The target is a HEAT repeat protein from Sphingomonadaceae.

Target sequence: MFEDEIVEKLRRLEVTDCHQERNSLALELSDTKDPRLFDSLVRLIQRPELLNNRGTLLYCLENYDCSSIVDLLVHLVETGNFEVSAAAEIILDEQRLRQP

Starting nanobody, numbered sequentially along the chain: EVQLVESGGGVVQPGGSLRLSCAASGFRFSNSSMYWYRQAAGIERELIASISMGGRTNYVKSVKGRFTISRDNSENTMYLQMNSLRAEDTGLYYCAKLTKEVLGNLANGEPPLFYWGQGTLVTVSS

Here is the predicted structure of the unmutated complex.
């Protein structure tokens, strides 16, 4: 994927009102390992209006080192719905980001 | 390998009490949310209670105030204290833990997958 495609897809990812398009763009961009996607995902999962539509975004976060956002993930476990809480818990456990 | 073993089921009269246990192994228990489900004859399994890794509890309306979920991370064990039992509480009780594949399933719009125990039977009859 060329740089100009990545930039346009990152822009579209953050502005689209369509959950299906947002999820599709996130999945496609996740293959690039572009660190800008991480920043976009972290912003998106914090948006109140996305609530129950954050599962795919959290799935894409699994591909990144989440050590800088442990407090956010713990917050999502405690406050998210089933899908969000489950996804955040799995990231914390799989990346060994929380001591027993 | 993840293993979940329920125990403590039995036959009780209406108004009685039971305490169920779920012994867990094969995963970091203290880092996992845990779930109790039940299944009455002829219907699908239903979630009845959950406890987060931080100890936060949730209950469905039909059991709230009568059932108490708890965990002992040092023994890798979850409990369900069931009080004021009713005939409609009769069923097979399962403990459950999410699989790591839950993220992929949710991304595809599919239901979450769980590891399940074998279940322990609770019968409430007069």
């Amino acid at each position: 994927m060329f740089e100009d495609e990545i930039v346009e897809k990152l822009r579209r990812l953050e502005v689209t009102d369509c959950h299906q398009e947002r999820n599709s763009l996130a999945l496609e961009l996740s293959d690039t390992k572009d660190p800008r996607l991480f920043d976009s995902l972290v912003r998106l999962i914090q948006r109140p209006e996305l609530l129950n539509n954050r599962g795919t975004l959290l799935y894409c976060l699994e591909n990144y080192d989440c050590s800088s956002i442990v407090d956010l993930l713990v917050h999502l476990v405690e406050t998210g719905n089933f899908e969000v809480s489950a996804a955040a818990e799995i990231i914390l456990d799989e990346q060994r980001l929380r001591q027993p | 390998e993840v293993q979940l073993v329920e125990s403590g089921g039995g036959v009780v009269q209406p108004g009685g009490s039971l305490r169920l246990s779920c012994a867990a192994s094969g995963f970091r228990f203290s880092n996992s949310s845990m779930y109790w489900y039940r299944q009455a004859a002829g219907i699908e399994r239903e979630l009845i209670a959950s406890i987060s890794m931080g100890g936060r509890t949730n209950y469905v309306k039909s059991v709230k105030g009568r059932f108490t979920i708890s965990r002992d991370n040092s023994e890798n064990t979850m409990y369900l204290q069931m009080n004021s039992l009713r005939a409609e509480d009769t069923g097979l009780y399962y403990c459950a833990k999410l699989t790591k594949e839950v993220l992929g399933n949710l991304a595809n719009g599919e239901p979450p997958l769980f590891y399940w125990g074998q279940g322990t039977l609770v019968t409430v009859s007069s």

All structures and binding effects described here are computed rather than measured, and may be in error.

Round 1 makes the edit Y35L in CDR1 of the starting design, where Tyr35 rests against target Phe82. In terms of predicted binding, Y35L is a large step backward. The variant cannot be placed reliably on the target. A smaller, aliphatic side chain probably cannot reproduce the packing between the aromatic rings.

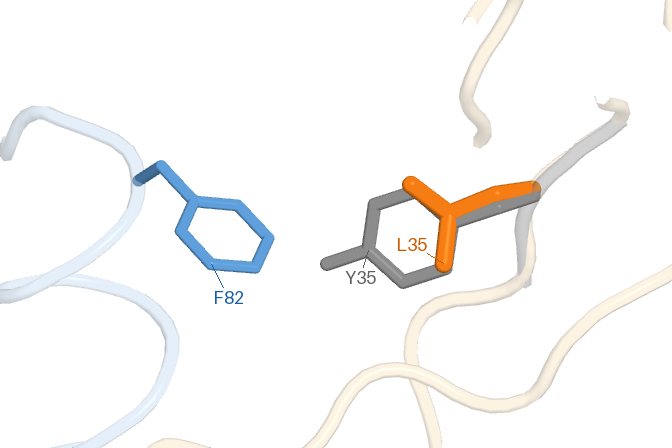
Y35L laid onto the earlier pose, with the old side chain in gray, the new one in orange and target Phe82 in blue. In every panel, a dashed line is a polar contact in that particular model; some don't hold up in repeat predictions, and the text doesn't count them.

Round 2 tests R28Q. Binder Arg28, in CDR1, forms a salt bridge with target Asp93, hydrogen-bonds to its backbone and lies against target Arg96 despite their like charges. The resulting nanobody is modelled as a looser binder than the current lead. Its pose is uncertain, but the loss of the guanidinium group at Asp93 is a likely cause.

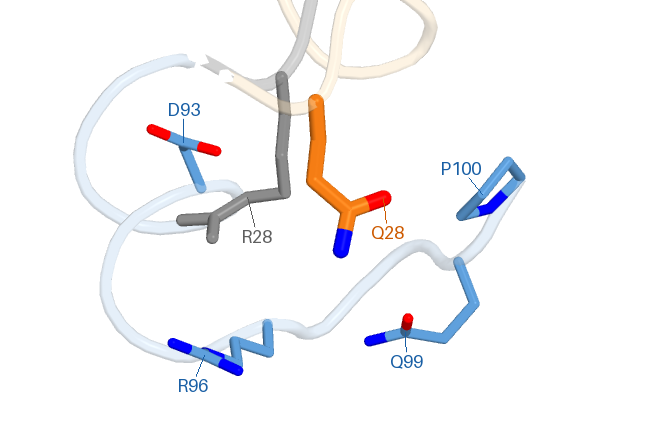
R28Q with target Asp93, Arg96, Gln99 and Pro100.

Round 3 introduces S33N at a CDR1 serine that hydrogen-bonds to target Glu89 through both backbone and side chain. Assessed against the target, the variant shows essentially no change in predicted affinity and is not retained. Asn33 keeps those bonds, packs against Glu89 and bonds to target Ser85, while the backbone of binder Ser30 bonds to target Arg98. In this setting, the added contacts may only repay the cost of taking polar groups out of water.

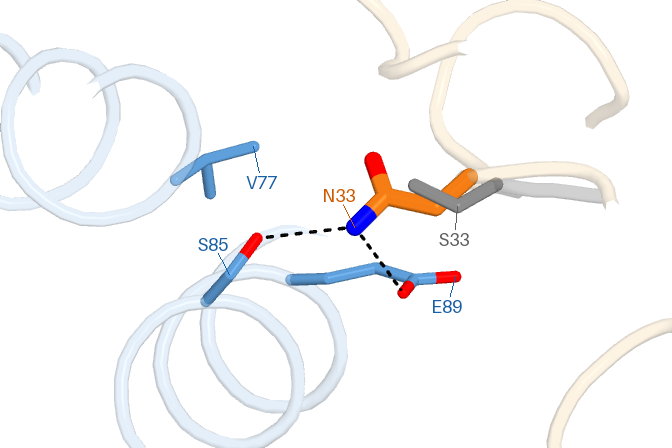
S33N with target Val77, Ser85 and Glu89.

Round 4 applies R28I to the binder arginine that engages target Asp93 and Arg96. The R28I variant is expected to bind worse than the current lead. No dependable pose emerges, although a hydrophobic side chain is presumably a poor substitute for one that pairs with a carboxylate.

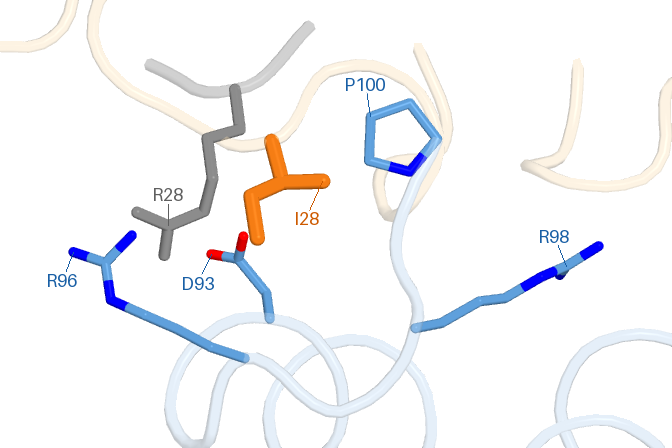
R28I with target Asp93, Arg96, Arg98 and Pro100.

Round 5 examines L103Y in CDR3, where Leu103 sits among target Tyr59, Glu62, Ala87 and Ile90. The edit greatly weakens the modelled interaction. The new contacts cannot be assigned, but this site between helices appears closely matched to leucine, and tyrosine may be too bulky.

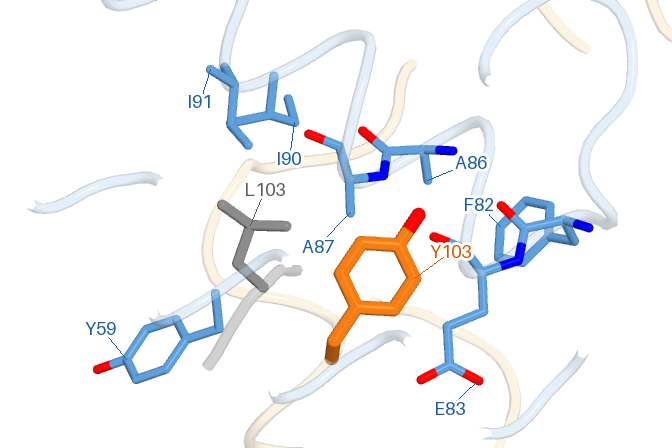
L103Y laid onto the earlier pose, with target residues including Tyr59, Ala86, Ala87 and Ile90.

Round 6 makes S32R at a CDR1 serine that only grazes target Glu89. In computed binding, S32R is an improvement, and the variant becomes the current lead. Arg32 packs against target Glu89 and Asp93 and forms salt bridges with both. Its length and charge seem well suited to acidic residues one helical turn apart, outweighing the lost contacts of binder Leu98 with target Ala86 and binder Val102 with target Ile90.

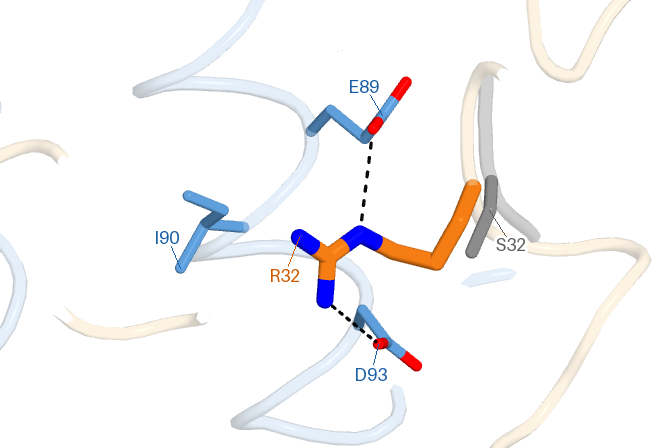
S32R with target Glu89, Ile90 and Asp93.

Round 7 tests R28K in the S32R background, where binder Arg28 still bonds to target Asp93 and packs against it and Arg96. The result is predicted to be a looser binder than the current lead. Lys28 only brushes target Asp93 and Pro100, although binder Val102, Leu103 and Ala107 gain packing. Positive charge alone thus seems insufficient without the reach and hydrogen-bonding geometry of arginine.

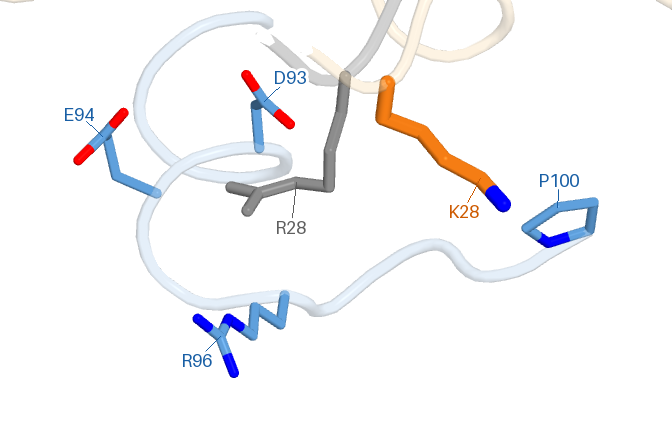
R28K with target Asp93, Glu94, Arg96 and Pro100.

Round 8 introduces S52T at a CDR2 serine with no persistent target contact. The variant shows about the same computed affinity, so the current lead stands. Binder Leu103 gains contact with target Ile90, and binder Ala107 with target Tyr59. Thr52 itself remains unengaged, which may be why its extra methyl group matters little.

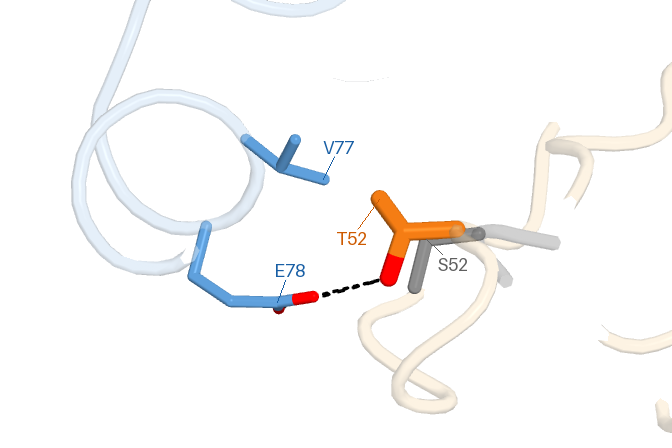
S52T with target Val77 and Glu78.

Round 9 applies L103I to the binder leucine, which in the current lead contacts target Tyr59, Ala86 and Ala87. The L103I variant is predicted to bind far worse. It has no well-defined pose. Because isoleucine preserves size and hydrophobicity but branches closer to the backbone, the result suggests a requirement for shape.

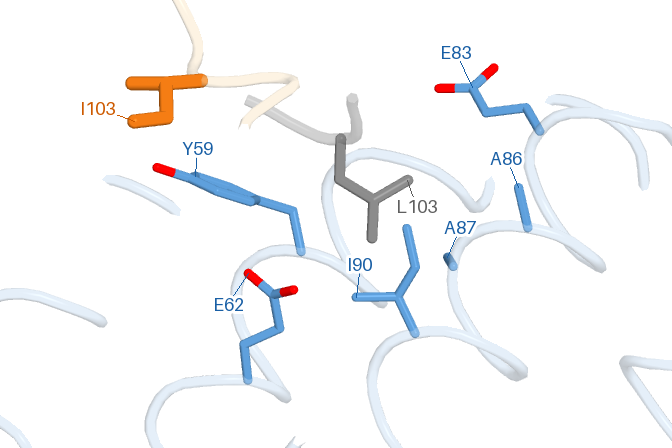
L103I laid onto the earlier pose, with target residues including Tyr59, Glu62, Ala87 and Ile90.

Round 10 examines A107S in CDR3, where Ala107 lightly touches target Thr56 and Tyr59. The edit sharply weakens the predicted interaction. The variant's placement is unresolved, and such marginal contacts do not explain so large an effect. A hydroxyl group might be poorly accommodated there or might disturb the loop.

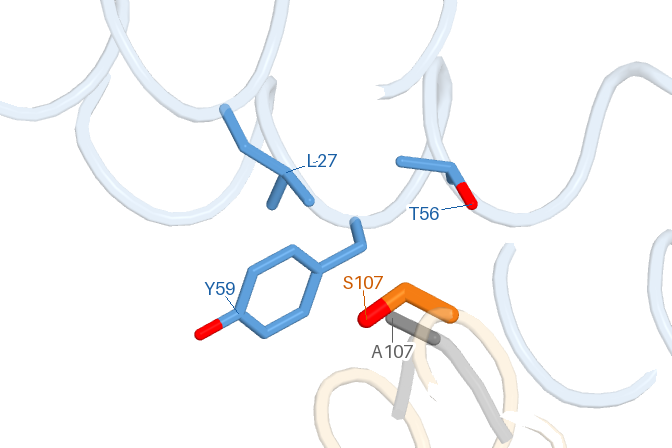
A107S with target Leu27, Thr56 and Tyr59.

Round 11 makes K100W at a CDR3 lysine lying against target Glu94. In terms of modelled binding, K100W is a major step backward from the current lead. No trustworthy pose is obtained. A rigid indole may not fit where a flexible, positive side chain meets an acidic surface.

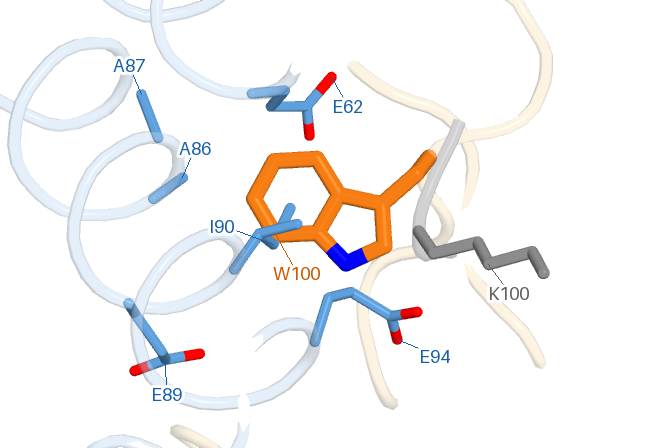
K100W laid onto the earlier pose, with target residues including Glu89, Ile90 and Glu94.

Round 12 tests R28T, again replacing the binder arginine that contacts target Asp93 and Arg96. The resulting nanobody is computed to bind more loosely than the current lead. Thr28 scarcely reaches Asp93, and added packing by binder Val102, Leu103 and Ala107 does not compensate. As with the other replacements here, the missing guanidinium interactions are the probable cause.

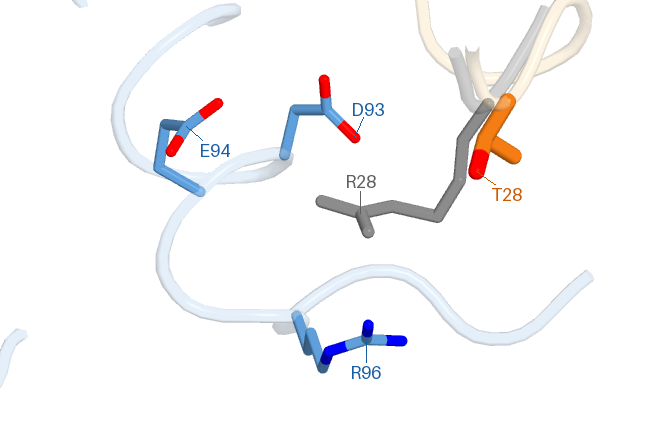
R28T with target Asp93, Glu94 and Arg96.

Round 13 introduces M53F in CDR2, where Met53 packs against target Val77, Glu89 and Arg98. The variant shows a gain in predicted affinity, making S32R/M53F the current lead. Phe53 keeps those contacts and also reaches target Leu92, while binder Leu103 regains target Glu62 and Ile90 and binder Ala107 regains target Tyr59. The rigid ring probably fills this partly hydrophobic site more completely than methionine does.

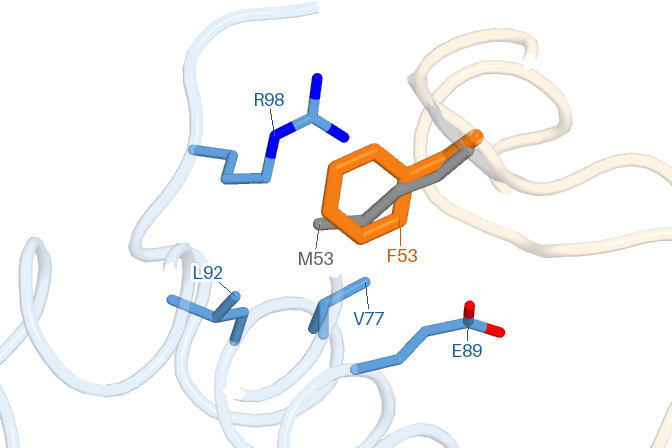
M53F with target Val77, Glu89, Leu92 and Arg98.

Round 14 applies S33N to S32R/M53F, in which binder Ser33 retains its hydrogen bonds to target Glu89. The variant is expected to bind better, and S32R/S33N/M53F becomes the current lead. Asn33 again adds a bond to target Ser85 and packing against Glu89. Binder Phe53 now reaches target Val74 and the backbone of binder Gly54 bonds to target Glu78, while binder Arg32 loses its packing against Glu89 but keeps the salt bridge. Since Asn33 makes the same contacts in round 3 without benefit, the gain may reflect a closer fit of CDR2 that depends on Arg32, Phe53 or both.

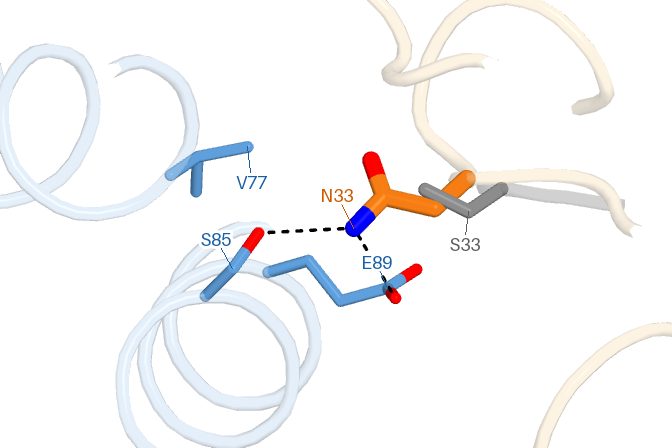
S33N in the S32R/M53F background, with target Val77, Ser85 and Glu89.

Round 15 examines F53K, replacing the binder ring that contacts target Val74, Val77, Glu89, Leu92 and Arg98. The edit severely weakens the computed interaction. The pose cannot be established, but lysine would presumably give up nonpolar packing and bring a positive charge near the valines, Leu92 and Arg98.

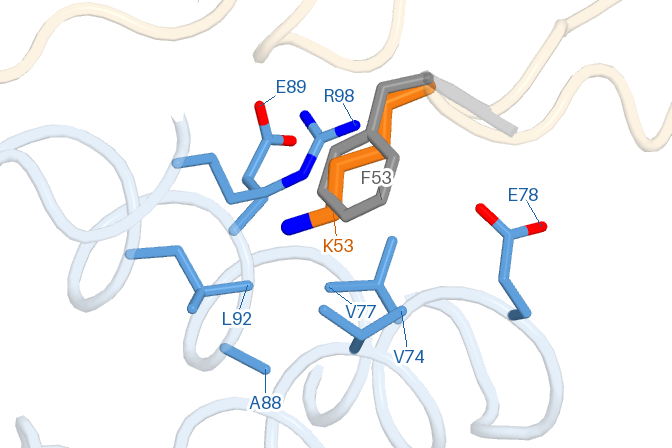
F53K laid onto the earlier pose, with target residues including Val74, Val77, Leu92 and Arg98.

Round 16 makes G54K at the CDR2 glycine whose backbone bonds to target Glu78. For predicted binding, G54K is a large setback relative to the current lead. Lys54 packs against target Val74 and Glu78, but the backbone bond disappears, as do the bonds from binder Ser30 and Asn31 to target Arg98. Binder Arg32 regains packing against target Glu89, and the charges of binder Arg28 and target Arg96 move apart, without offsetting the loss. A side chain at this position may displace the neighboring loops.

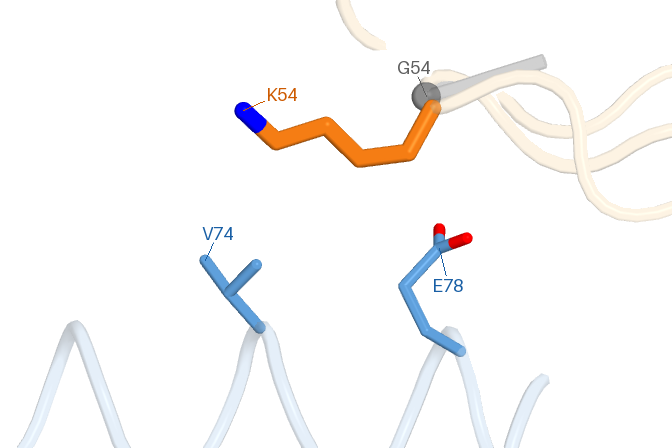
G54K with target Val74 and Glu78.

The best variant of the series is S32R/S33N/M53F, which is predicted to bind far better than the starting design and has a confidently modelled interface.

Final sequence: EVQLVESGGGVVQPGGSLRLSCAASGFRFSNRNMYWYRQAAGIERELIASISFGGRTNYVKSVKGRFTISRDNSENTMYLQMNSLRAEDTGLYYCAKLTKEVLGNLANGEPPLFYWGQGTLVTVSS

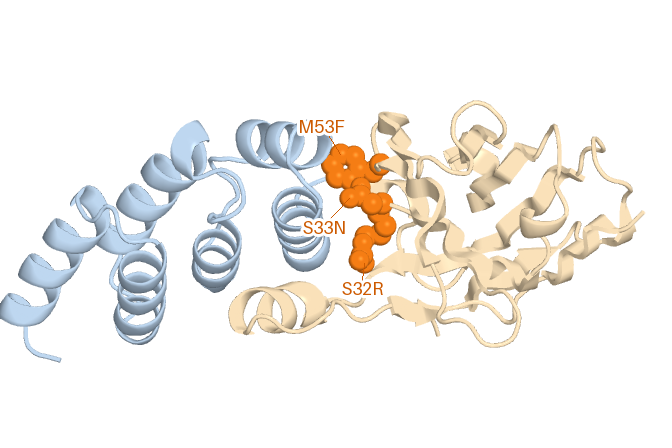
The final complex, with the target in pale blue, the binder in pale orange and the S32R/S33N/M53F side chains as orange spheres.

The predictions favor a binder that meets target Glu89 and Asp93 with a basic, hydrogen-bonding CDR1. Arginine is preferred at binder positions 28 and 32, and even lysine is an inadequate substitute at 28. Asparagine at 33, bonding to target Ser85 and Glu89, helps once Arg32 and Phe53 are present. In CDR2, the predictions favor phenylalanine at 53 against target Val74, Val77 and Leu92, followed by glycine at 54, whose backbone can approach target Glu78. Position 52 accepts serine or threonine.

Elsewhere, the models favor keeping binder Tyr35 against target Phe82, binder Lys100 beside target Glu94, and binder Leu103 and Ala107 near target Tyr59. The changes they most strongly disfavor are leucine in place of the ring at 35, lysine at 53 or 54, a bulky aromatic residue at 100 or 103, altered branching at 103 and a hydroxyl group at 107.